Nanobody variants against an AtuA-like protein

The target is an AtuA-like ferredoxin-fold domain-containing protein from Pseudomonadota, and the binder is a 121-residue nanobody.

Target sequence: MNPPLIAIPLYRLAHSRSGDKGDISNLSLIAWDPECYEALAAQVTEARVAAWFAYRNPRRVTRYTLPTLHAMNFVLEGVLDGGVNDALNLDTHGKSLSFRLLDMTVEVSPALAGRLPDIPGDRPAAA

Starting nanobody: QVQLQESGGGLVQPGGSLRLSCAASGFTVGDNTMYWVRQAPEKGLEWVSTIWPGSGRTYYKESVKGRFTVSRDNAKNTLYLQMNSLKPEDAAQYYCATIDKNASYGYEYYRGQGTQVTVSS

Structure prediction before any mutation:
């Protein structure tokens, strides 16, 4: 009998950063290791990301993968105010859309979840 | 301008050791995810090892665990790969790599020219 899967947020499996240009946001998703990458590649689909960001009304969401480096990138077109409003596309707390992406969940085994860090990124809180 | 330059490759007998270096400029090694990858003749690029920014947590391809150690020296902005107990299947061109965080569309990565590791009797 297989143990039940548990839902955990992406920040447990990966790091994300945004690269914004015009009305487009590029969101990287860089997995901790190959097992994390396989879980993310299987579950963080273009369709799920499009639904996750539907509130920004994207024109198109495209996923690109770089499997050798356990990484992927999501290009979200039309999710930012272009030009003079670029500063307003960071939320009111200075966060990029990458923080929003990391709050998505995926289902993993308890064994995998048990060996993952609790904090987004692998940096000490005292920094 | 991001640049990576690998060195330290050479010819070694099975069971021998080599230490590869990767000198980086245009970015800070300690602030970026760094990779070692390799390519044998007529084969695709193969992941070997990863070291994360900050704490420097490391990950290895299963076949090299216990034999290879990735590390960095932030003062020299240099990445290293210590390779022990080398086997003929480790022979390849070795590259250090990092991901381009500012790619406008799709994904890109940087790597150097590589350094050749040859393992032969």
């Amino acid at each position: 009998m297989n143990p039940p899967l548990i839902a955990i947020p992406l920040y447990r499996l990966a790091h994300s950063r945004s690269g914004d240009k015009g009305d487009i946001s590029n969101l990287s998703l860089i997995a901790w290791d190959p097992e994390c990458y396989e879980a993310l590649a299987a579950q963080v689909t273009e369709a799920r990301v499009a639904a996750w960001f539907a509130y920004r009304n994207p024109r198109r969401v495209t996923r690109y993968t770089l499997p050798t480096l356990h990484a992927m990138n999501f290009v979200l077109e039309g999710v930012l105010d272009g030009g003079v409003n670029d500063a307003l596309n960071l939320d009111t707390h200075g966060k990029s859309l990458s923080f929003r992406l990391l709050d998505m969940t995926v289902e993993v085994s308890p064994a995998l979840a048990g060996r993952l860090p609790d904090i987004p990124g692998d940096r000490p809180a005292a920094a | 301008q991001v640049q990576l330059q690998e060195s330290g490759g050479g010819l070694v007998q099975p069971g021998g050791s080599l230490r590869l270096s990767c000198a980086a400029s245009g970015f800070t090694v300690g602030d970026n995810t760094m990779y070692w990858v390799r390519q044998a003749p007529e084969k695709g690029l193969e992941w070997v090892s990863t070291i994360w920014p900050g704490s420097g947590r490391t990950y290895y391809k299963e076949s090299v665990k216990g034999r290879f150690t990735v590390s960095r020296d932030n003062a020299k902005n240099t990445l290293y790969l210590q390779m022990n107990s080398l086997k003929p299947e480790d022979a390849a061109q070795y590259y250090c790599a990092t991901i381009d965080k500012n790619a406008s569309y799709g994904y890109e990565y940087y790597r150097g020219q590589g350094t050749q590791v040859t393992v032969s009797s």

The site spans target strands bearing H15, R17, S28, I30, Y64 to L66 and H70 to N73, with neighbouring loops contributing W32, D33, T68, L69 and D122. The nanobody meets it with its three binding loops, CDR1 to CDR3, and with framework residues L45 and W47. Numbering is sequential along each chain and follows no antibody scheme.

Every structure and binding outcome here comes from computation, with nothing measured. Each variant is compared with the parent sequence, meaning the best design up to that point.

1. Q: In CDR1, binder Y35 rests against target L69 and hydrogen-bonds to its backbone. What does Y35→R do? A: The model finds this variant far less likely to bind, and the parent sequence stands. No reliable pose emerges, so there are no new contacts to read. A flexible, charged side chain is presumably a poor substitute for a ring beside leucine.

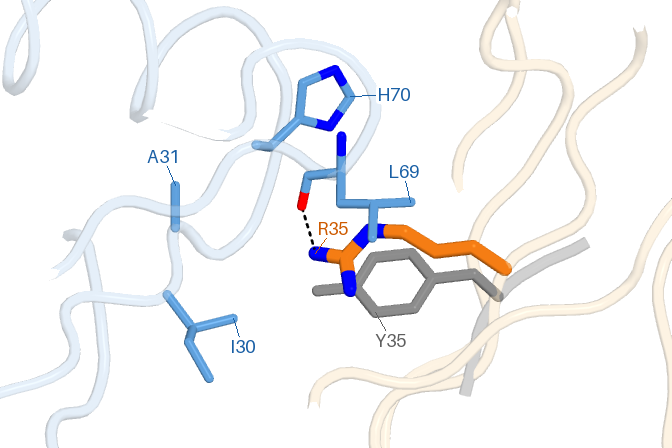
Y35→R near target I30, A31, L69 and H70, with the old side chain gray, the new one orange and target residues blue. These views use one predicted model apiece and draw its polar contacts as dashes; a bond that most other predictions lack is treated as absent in the text.

2. Q: Suppose the same tyrosine beside target L69 becomes small and hydrophobic. How does Y35→V fare? A: Predicted binding is again far less likely, with no dependable pose, so tyrosine stays. Valine has no hydroxyl for the backbone bond and may also be too short to fill the space.

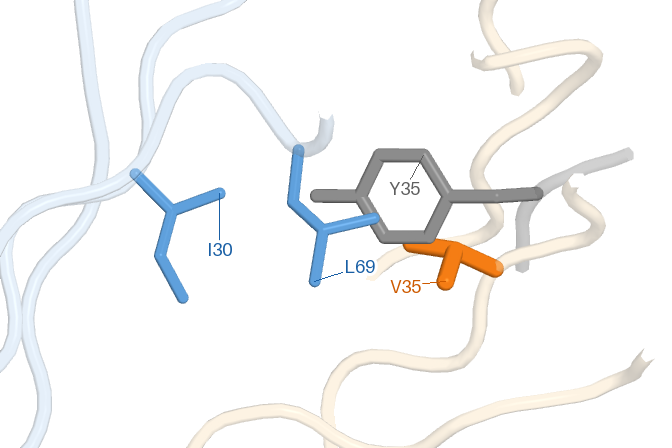
Y35→V with target I30 and L69.

3. Q: Binder W52, in CDR2, touches target H15, I30, A31 and W32, and hydrogen-bonds to the W32 backbone. What follows from W52→M? A: The variant is more likely to bind, by the model, and becomes the parent sequence. Methionine keeps only the contact with target W32, while the backbone of binder D31 gains a hydrogen bond to target R17. Perhaps a slimmer, flexible side chain lets the loops settle better, since its own contacts do not explain the gain.

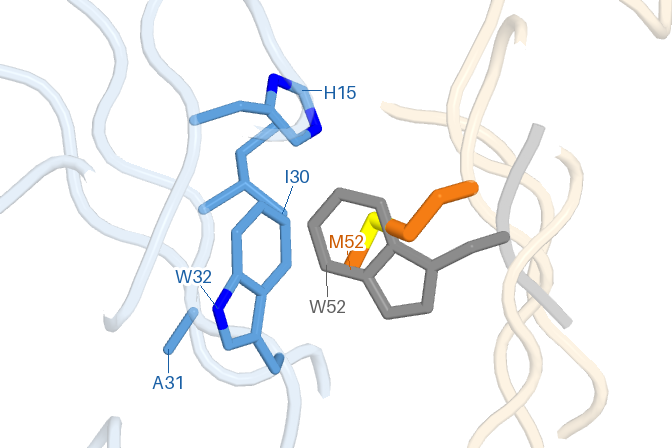
W52→M with target H15, I30, A31 and W32.

4. Q: With M52 in place, binder Y35 still touches target L69 and bonds to its backbone. What about Y35→D? A: Binding becomes far less likely in the model, which cannot place the nanobody with confidence. Aspartate is short and, when charged, cannot donate a hydrogen bond as a hydroxyl can. Burying its charge beside leucine is probably costly too.

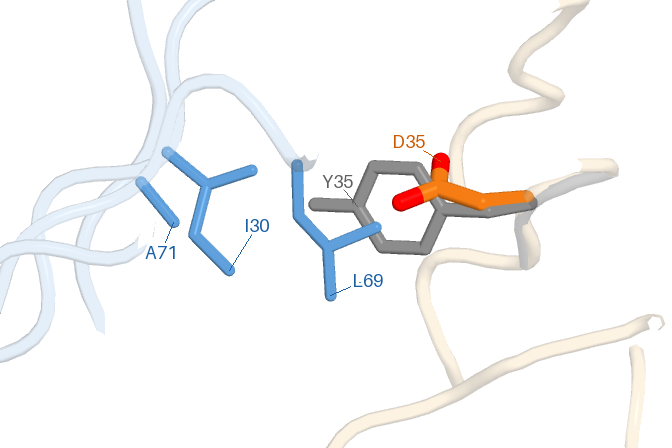
Y35→D, laid onto the earlier design's pose, with target I30, L69 and A71.

5. Q: Y35→A puts a methyl group where the binder's tyrosine meets target L69. How does the model respond? A: It rates the variant far less likely to bind and leaves the pose uncertain. Alanine adds neither charge nor bulk, which suggests that losing the tyrosine is itself the problem.

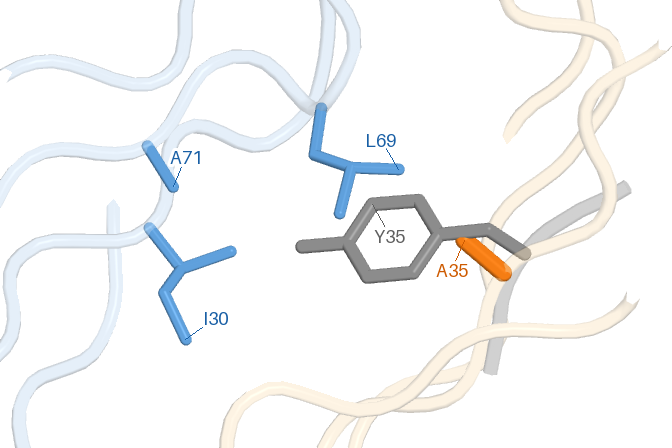
Y35→A with target I30, L69 and A71.

6. Q: Binder Y59, in CDR2, lies against target W32. What happens with Y59→L? A: This variant is predicted to be less likely to bind and is set aside. Leucine touches target W32 and D33, and binder R57 also comes against W32. The contact survives, so the difference may lie in how well a flat aromatic ring fits against tryptophan.

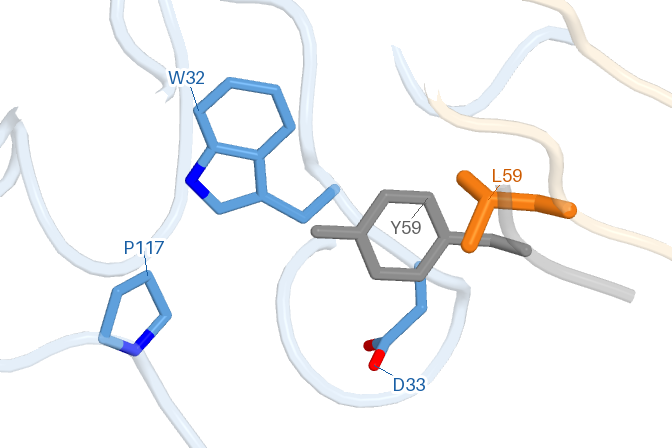
Y59→L with target W32, D33 and P117.

7. Q: Binder E108, in CDR3, has no consistent contact with the target. What comes of removing its charge through E108→Q? A: The modelled likelihood of binding is about the same, and the parent sequence keeps glutamate. Glutamine only grazes target L66, so this position probably contributes little with either side chain.

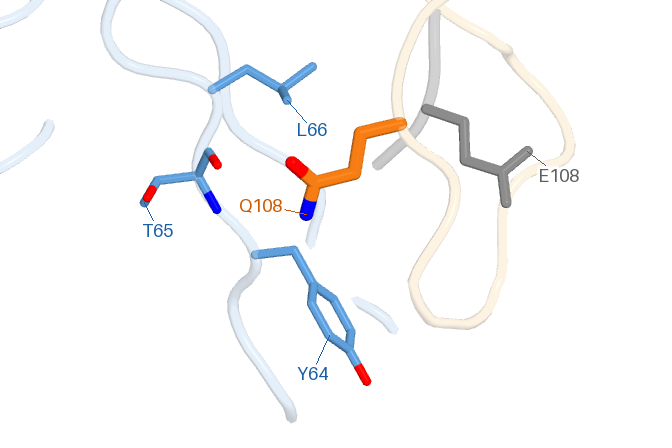
E108→Q with target Y64, T65 and L66.

8. Q: Binder K101, also in CDR3, lies against target R17, and both carry a positive charge. Where does K101→W lead? A: To a variant the model considers more likely to bind, so W101 is carried forward. Tryptophan covers target S28, I30, A71, M72 and N73. Further along the binder loop, the N102 backbone bonds to target N73, A103 touches target I24 and S104 bonds to target K21. Binder L45 and I99 lose their contacts with target T68 and I30, respectively. Relief of repulsion and a broad ring across the strands may both help, and this substitution cannot separate them.

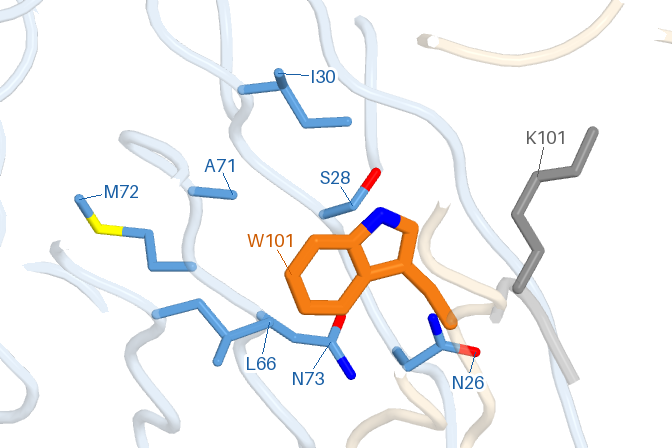
K101→W with target N26, S28, I30, L66, A71, M72 and N73.

9. Q: Binder M52 touches target W32. Now that CDR3 has changed, what does the reversal M52→W do? A: It makes binding less likely, by the model, and methionine stays. Tryptophan reaches target H15, A31 and W32, yet the wider contact again brings no advantage. The preference for methionine holds with either residue at 101, possibly because it is easier to accommodate.

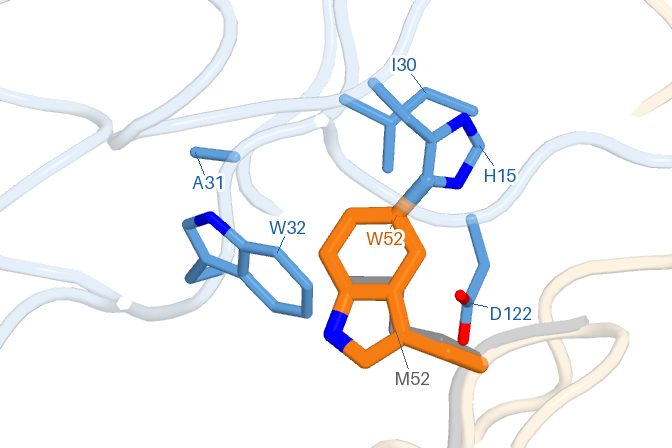
M52→W with target H15, I30, A31, W32 and D122.

10. Q: Binder Y59 still leans on target W32. How does Y59→L fare in a parent sequence carrying W101? A: Once more the model judges it less likely to bind. Leucine and binder R57 both touch target W32, and binder P53 meets target R17, but the backbone of binder A103 loses a hydrogen bond to target N26. The same outcome in both backgrounds supports a preference for tyrosine's shape here.

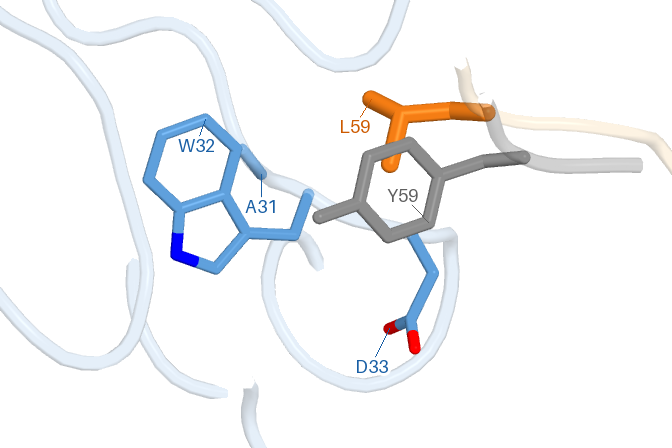
Y59→L with target A31, W32 and D33.

11. Q: In CDR3, binder Y107 sits against target Y64 and L66. What is the effect of Y107→L? A: By the model, binding is more likely, and this becomes the parent sequence. Leucine keeps those neighbours and adds target T65, A71, M72 and N73. Binder L45 regains target T68, binder Y105 meets target I24, binder I99 trades target L66 and L69 for I30, and binder W101 leaves target A71. A compact, branched side chain seems to nestle against these strands better than a ring.

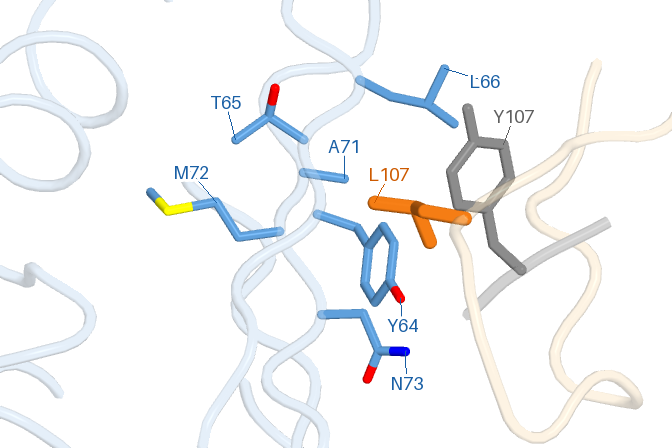
Y107→L with target Y64, T65, L66, A71, M72 and N73.

12. Q: Next door, binder G106 hydrogen-bonds through its backbone to target N73. What if it gains a side chain, as in G106→V? A: The variant comes out less likely to bind in the prediction, so glycine remains. Valine touches target Y64, but the backbone bond is gone and binder Y105 loses contact with target E77. Glycine probably permits a loop shape that valine resists.

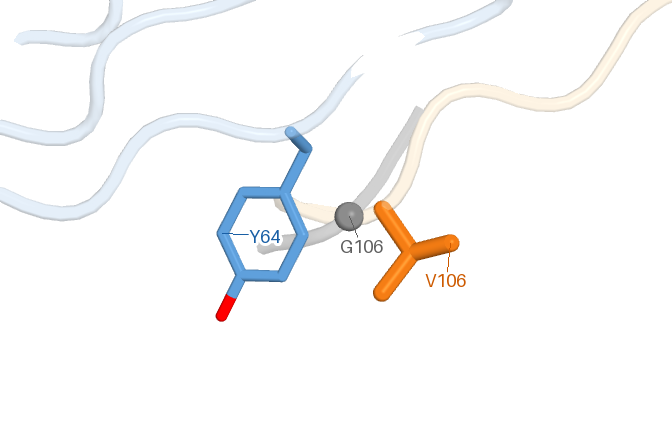
G106→V with target Y64.

13. Q: Binder Y35 retains its contact and backbone bond with target L69. What does leucine do here, in Y35→L? A: The computed chance of binding falls far below that of the parent sequence. Leucine still touches target L69, as binder I99 now does, but the hydrogen bond disappears and binder Y105 leaves target I24. Hydrophobic contact with L69 appears insufficient by itself.

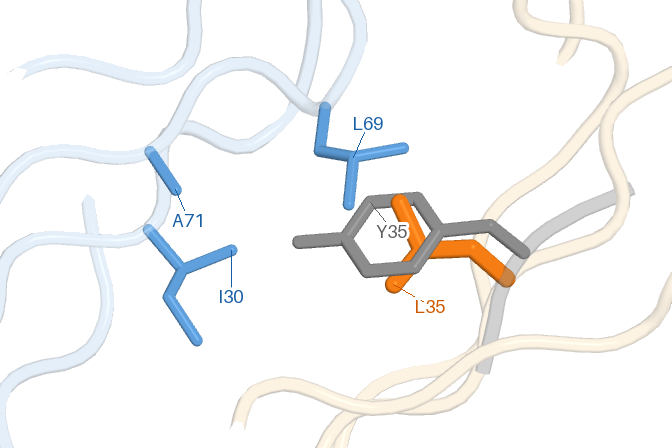
Y35→L with target I30, L69 and A71.

14. Q: Binder S55, in CDR2, touches target D122. How does the more rigid S55→P compare? A: The model sees it as about equally likely to bind, and serine is kept. Proline makes no lasting target contact, while binder T33 gains a hydrogen bond to target H15. Either these changes offset each other or the D122 contact matters little.

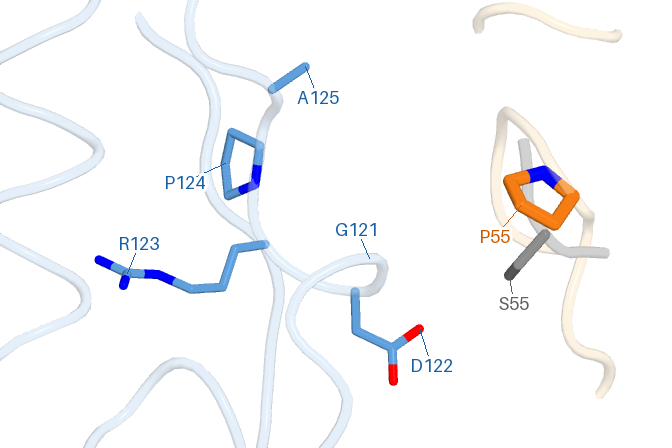
S55→P with target G121, D122, R123, P124 and A125.

15. Q: Y35→I places a differently branched side chain where the binder's tyrosine touches and bonds to target L69. What results? A: A variant far less likely to bind, according to the model. Isoleucine touches L69 without the hydrogen bond. Binder W47 gains target D33 and binder S104 bonds to target K21, while binder Y105 loses its contact with target E77. As with leucine, contacts gained elsewhere apparently cannot replace what tyrosine supplies.

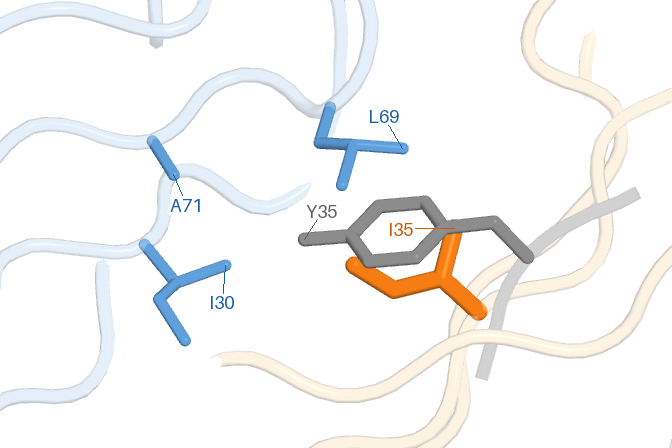
Y35→I with target I30, L69 and A71.

16. Q: Binder L107 contacts target Y64 to L66 and A71 to N73. What happens with L107→F? A: Phenylalanine leaves the design less likely to bind, by the model, so leucine stays. The ring reaches only target Y64, T65 and L66. Binder I99 moves from target I30 back to L66 and L69, and binder Y105 loses target I24 and V75. The resemblance to tyrosine suggests that the ring, with or without a hydroxyl, is the poorer fit.

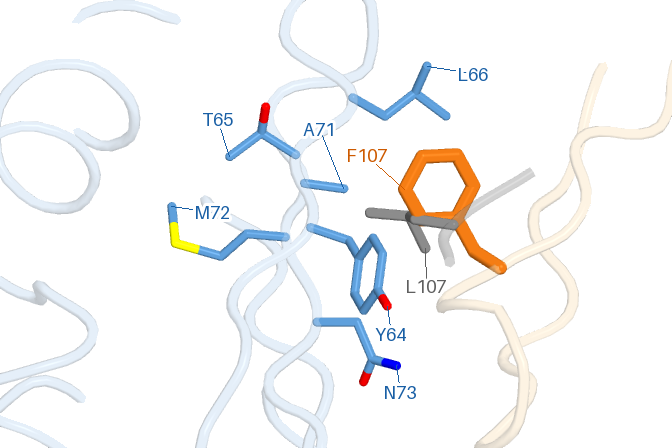
L107→F with target Y64, T65, L66, A71, M72 and N73.

17. Q: Near the start of CDR3, binder I99 touches target I30. What does the longer, unbranched side chain of I99→M bring? A: Predicted binding is far less likely, and the substitution is dropped. Methionine reaches target I30, L66, L69 and A71, but the nanobody changes position. Binder W101 loses target I30 and gains S18, binder Y105 leaves target I24 and V75, and binder S104 and L107 pick up target K21 and S28, respectively. The extra reach may push the loop out of a better arrangement.

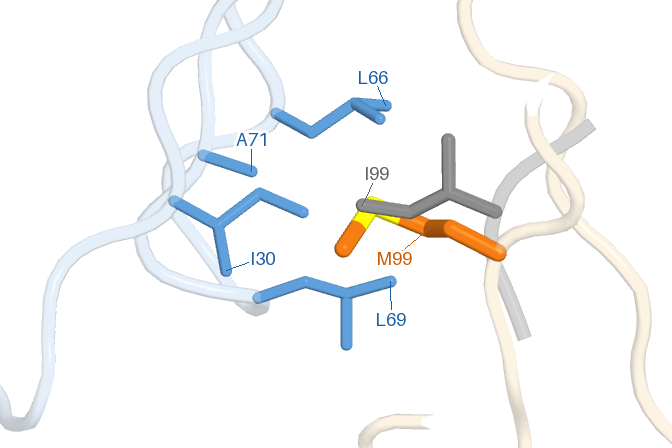
I99→M with target I30, L66, L69 and A71.

18. Q: Binder S55 sits against target D122. S55→T keeps the hydroxyl and adds a methyl group, so what changes? A: The variant is about as likely to bind as the parent sequence, by the model, and is not adopted. Threonine hydrogen-bonds to D122 without evident benefit, perhaps because water competes for the same polar groups.

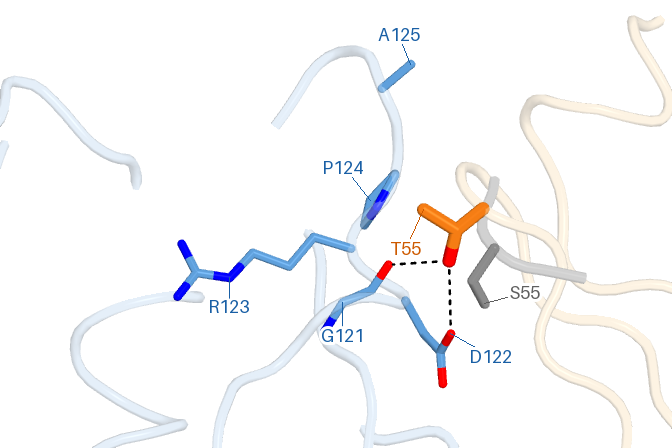
S55→T with target G121, D122, R123, P124 and A125.

The best design of the series carries W52→M + K101→W + Y107→L. By the model it is far more likely to bind than the starting nanobody, and its interface is predicted with confidence.

Final nanobody: QVQLQESGGGLVQPGGSLRLSCAASGFTVGDNTMYWVRQAPEKGLEWVSTIMPGSGRTYYKESVKGRFTVSRDNAKNTLYLQMNSLKPEDAAQYYCATIDWNASYGLEYYRGQGTQVTVSS

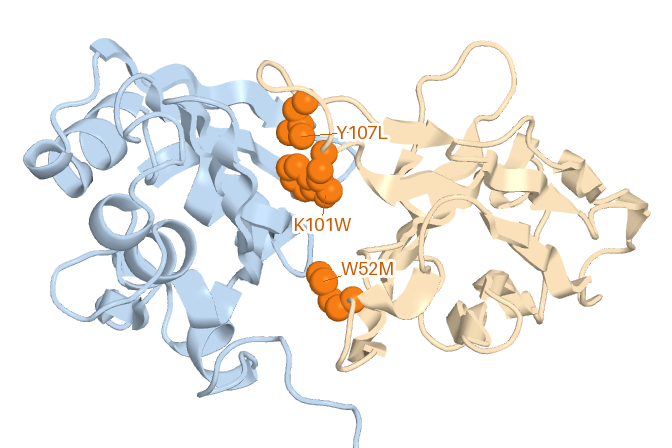
The whole final complex, with the target pale blue, the binder pale orange and the side chains that differ from the start as orange spheres.

What, then, does this target want from a binder? The predictions most consistently favor tyrosine at binder position 35, touching target L69 and bonding to its backbone. The charged, small and aliphatic replacements all do far worse, although none separates the ring's contribution from the hydroxyl's.

In CDR3, they favor isoleucine at 99 against target I30, tryptophan over lysine at 101 beside target R17, S28 and I30, glycine at 106 for its backbone bond to target N73, and leucine at 107 spanning the strands around target L66 and M72. In CDR2, they favor flexible methionine at 52 and aromatic tyrosine at 59, both against target W32. Binder L45, W47, Y105 and Y109 also line the modelled interface but are untested, while positions 55 and 108 tolerate the substitutions tried.

The predictions argue against replacing binder Y35, and against methionine at 99, valine at 106, leucine at 59, tryptophan at 52 or an aromatic ring at 107. They appear to reward a side chain that fits and leaves its neighbours well placed, even when an alternative touches more of the target.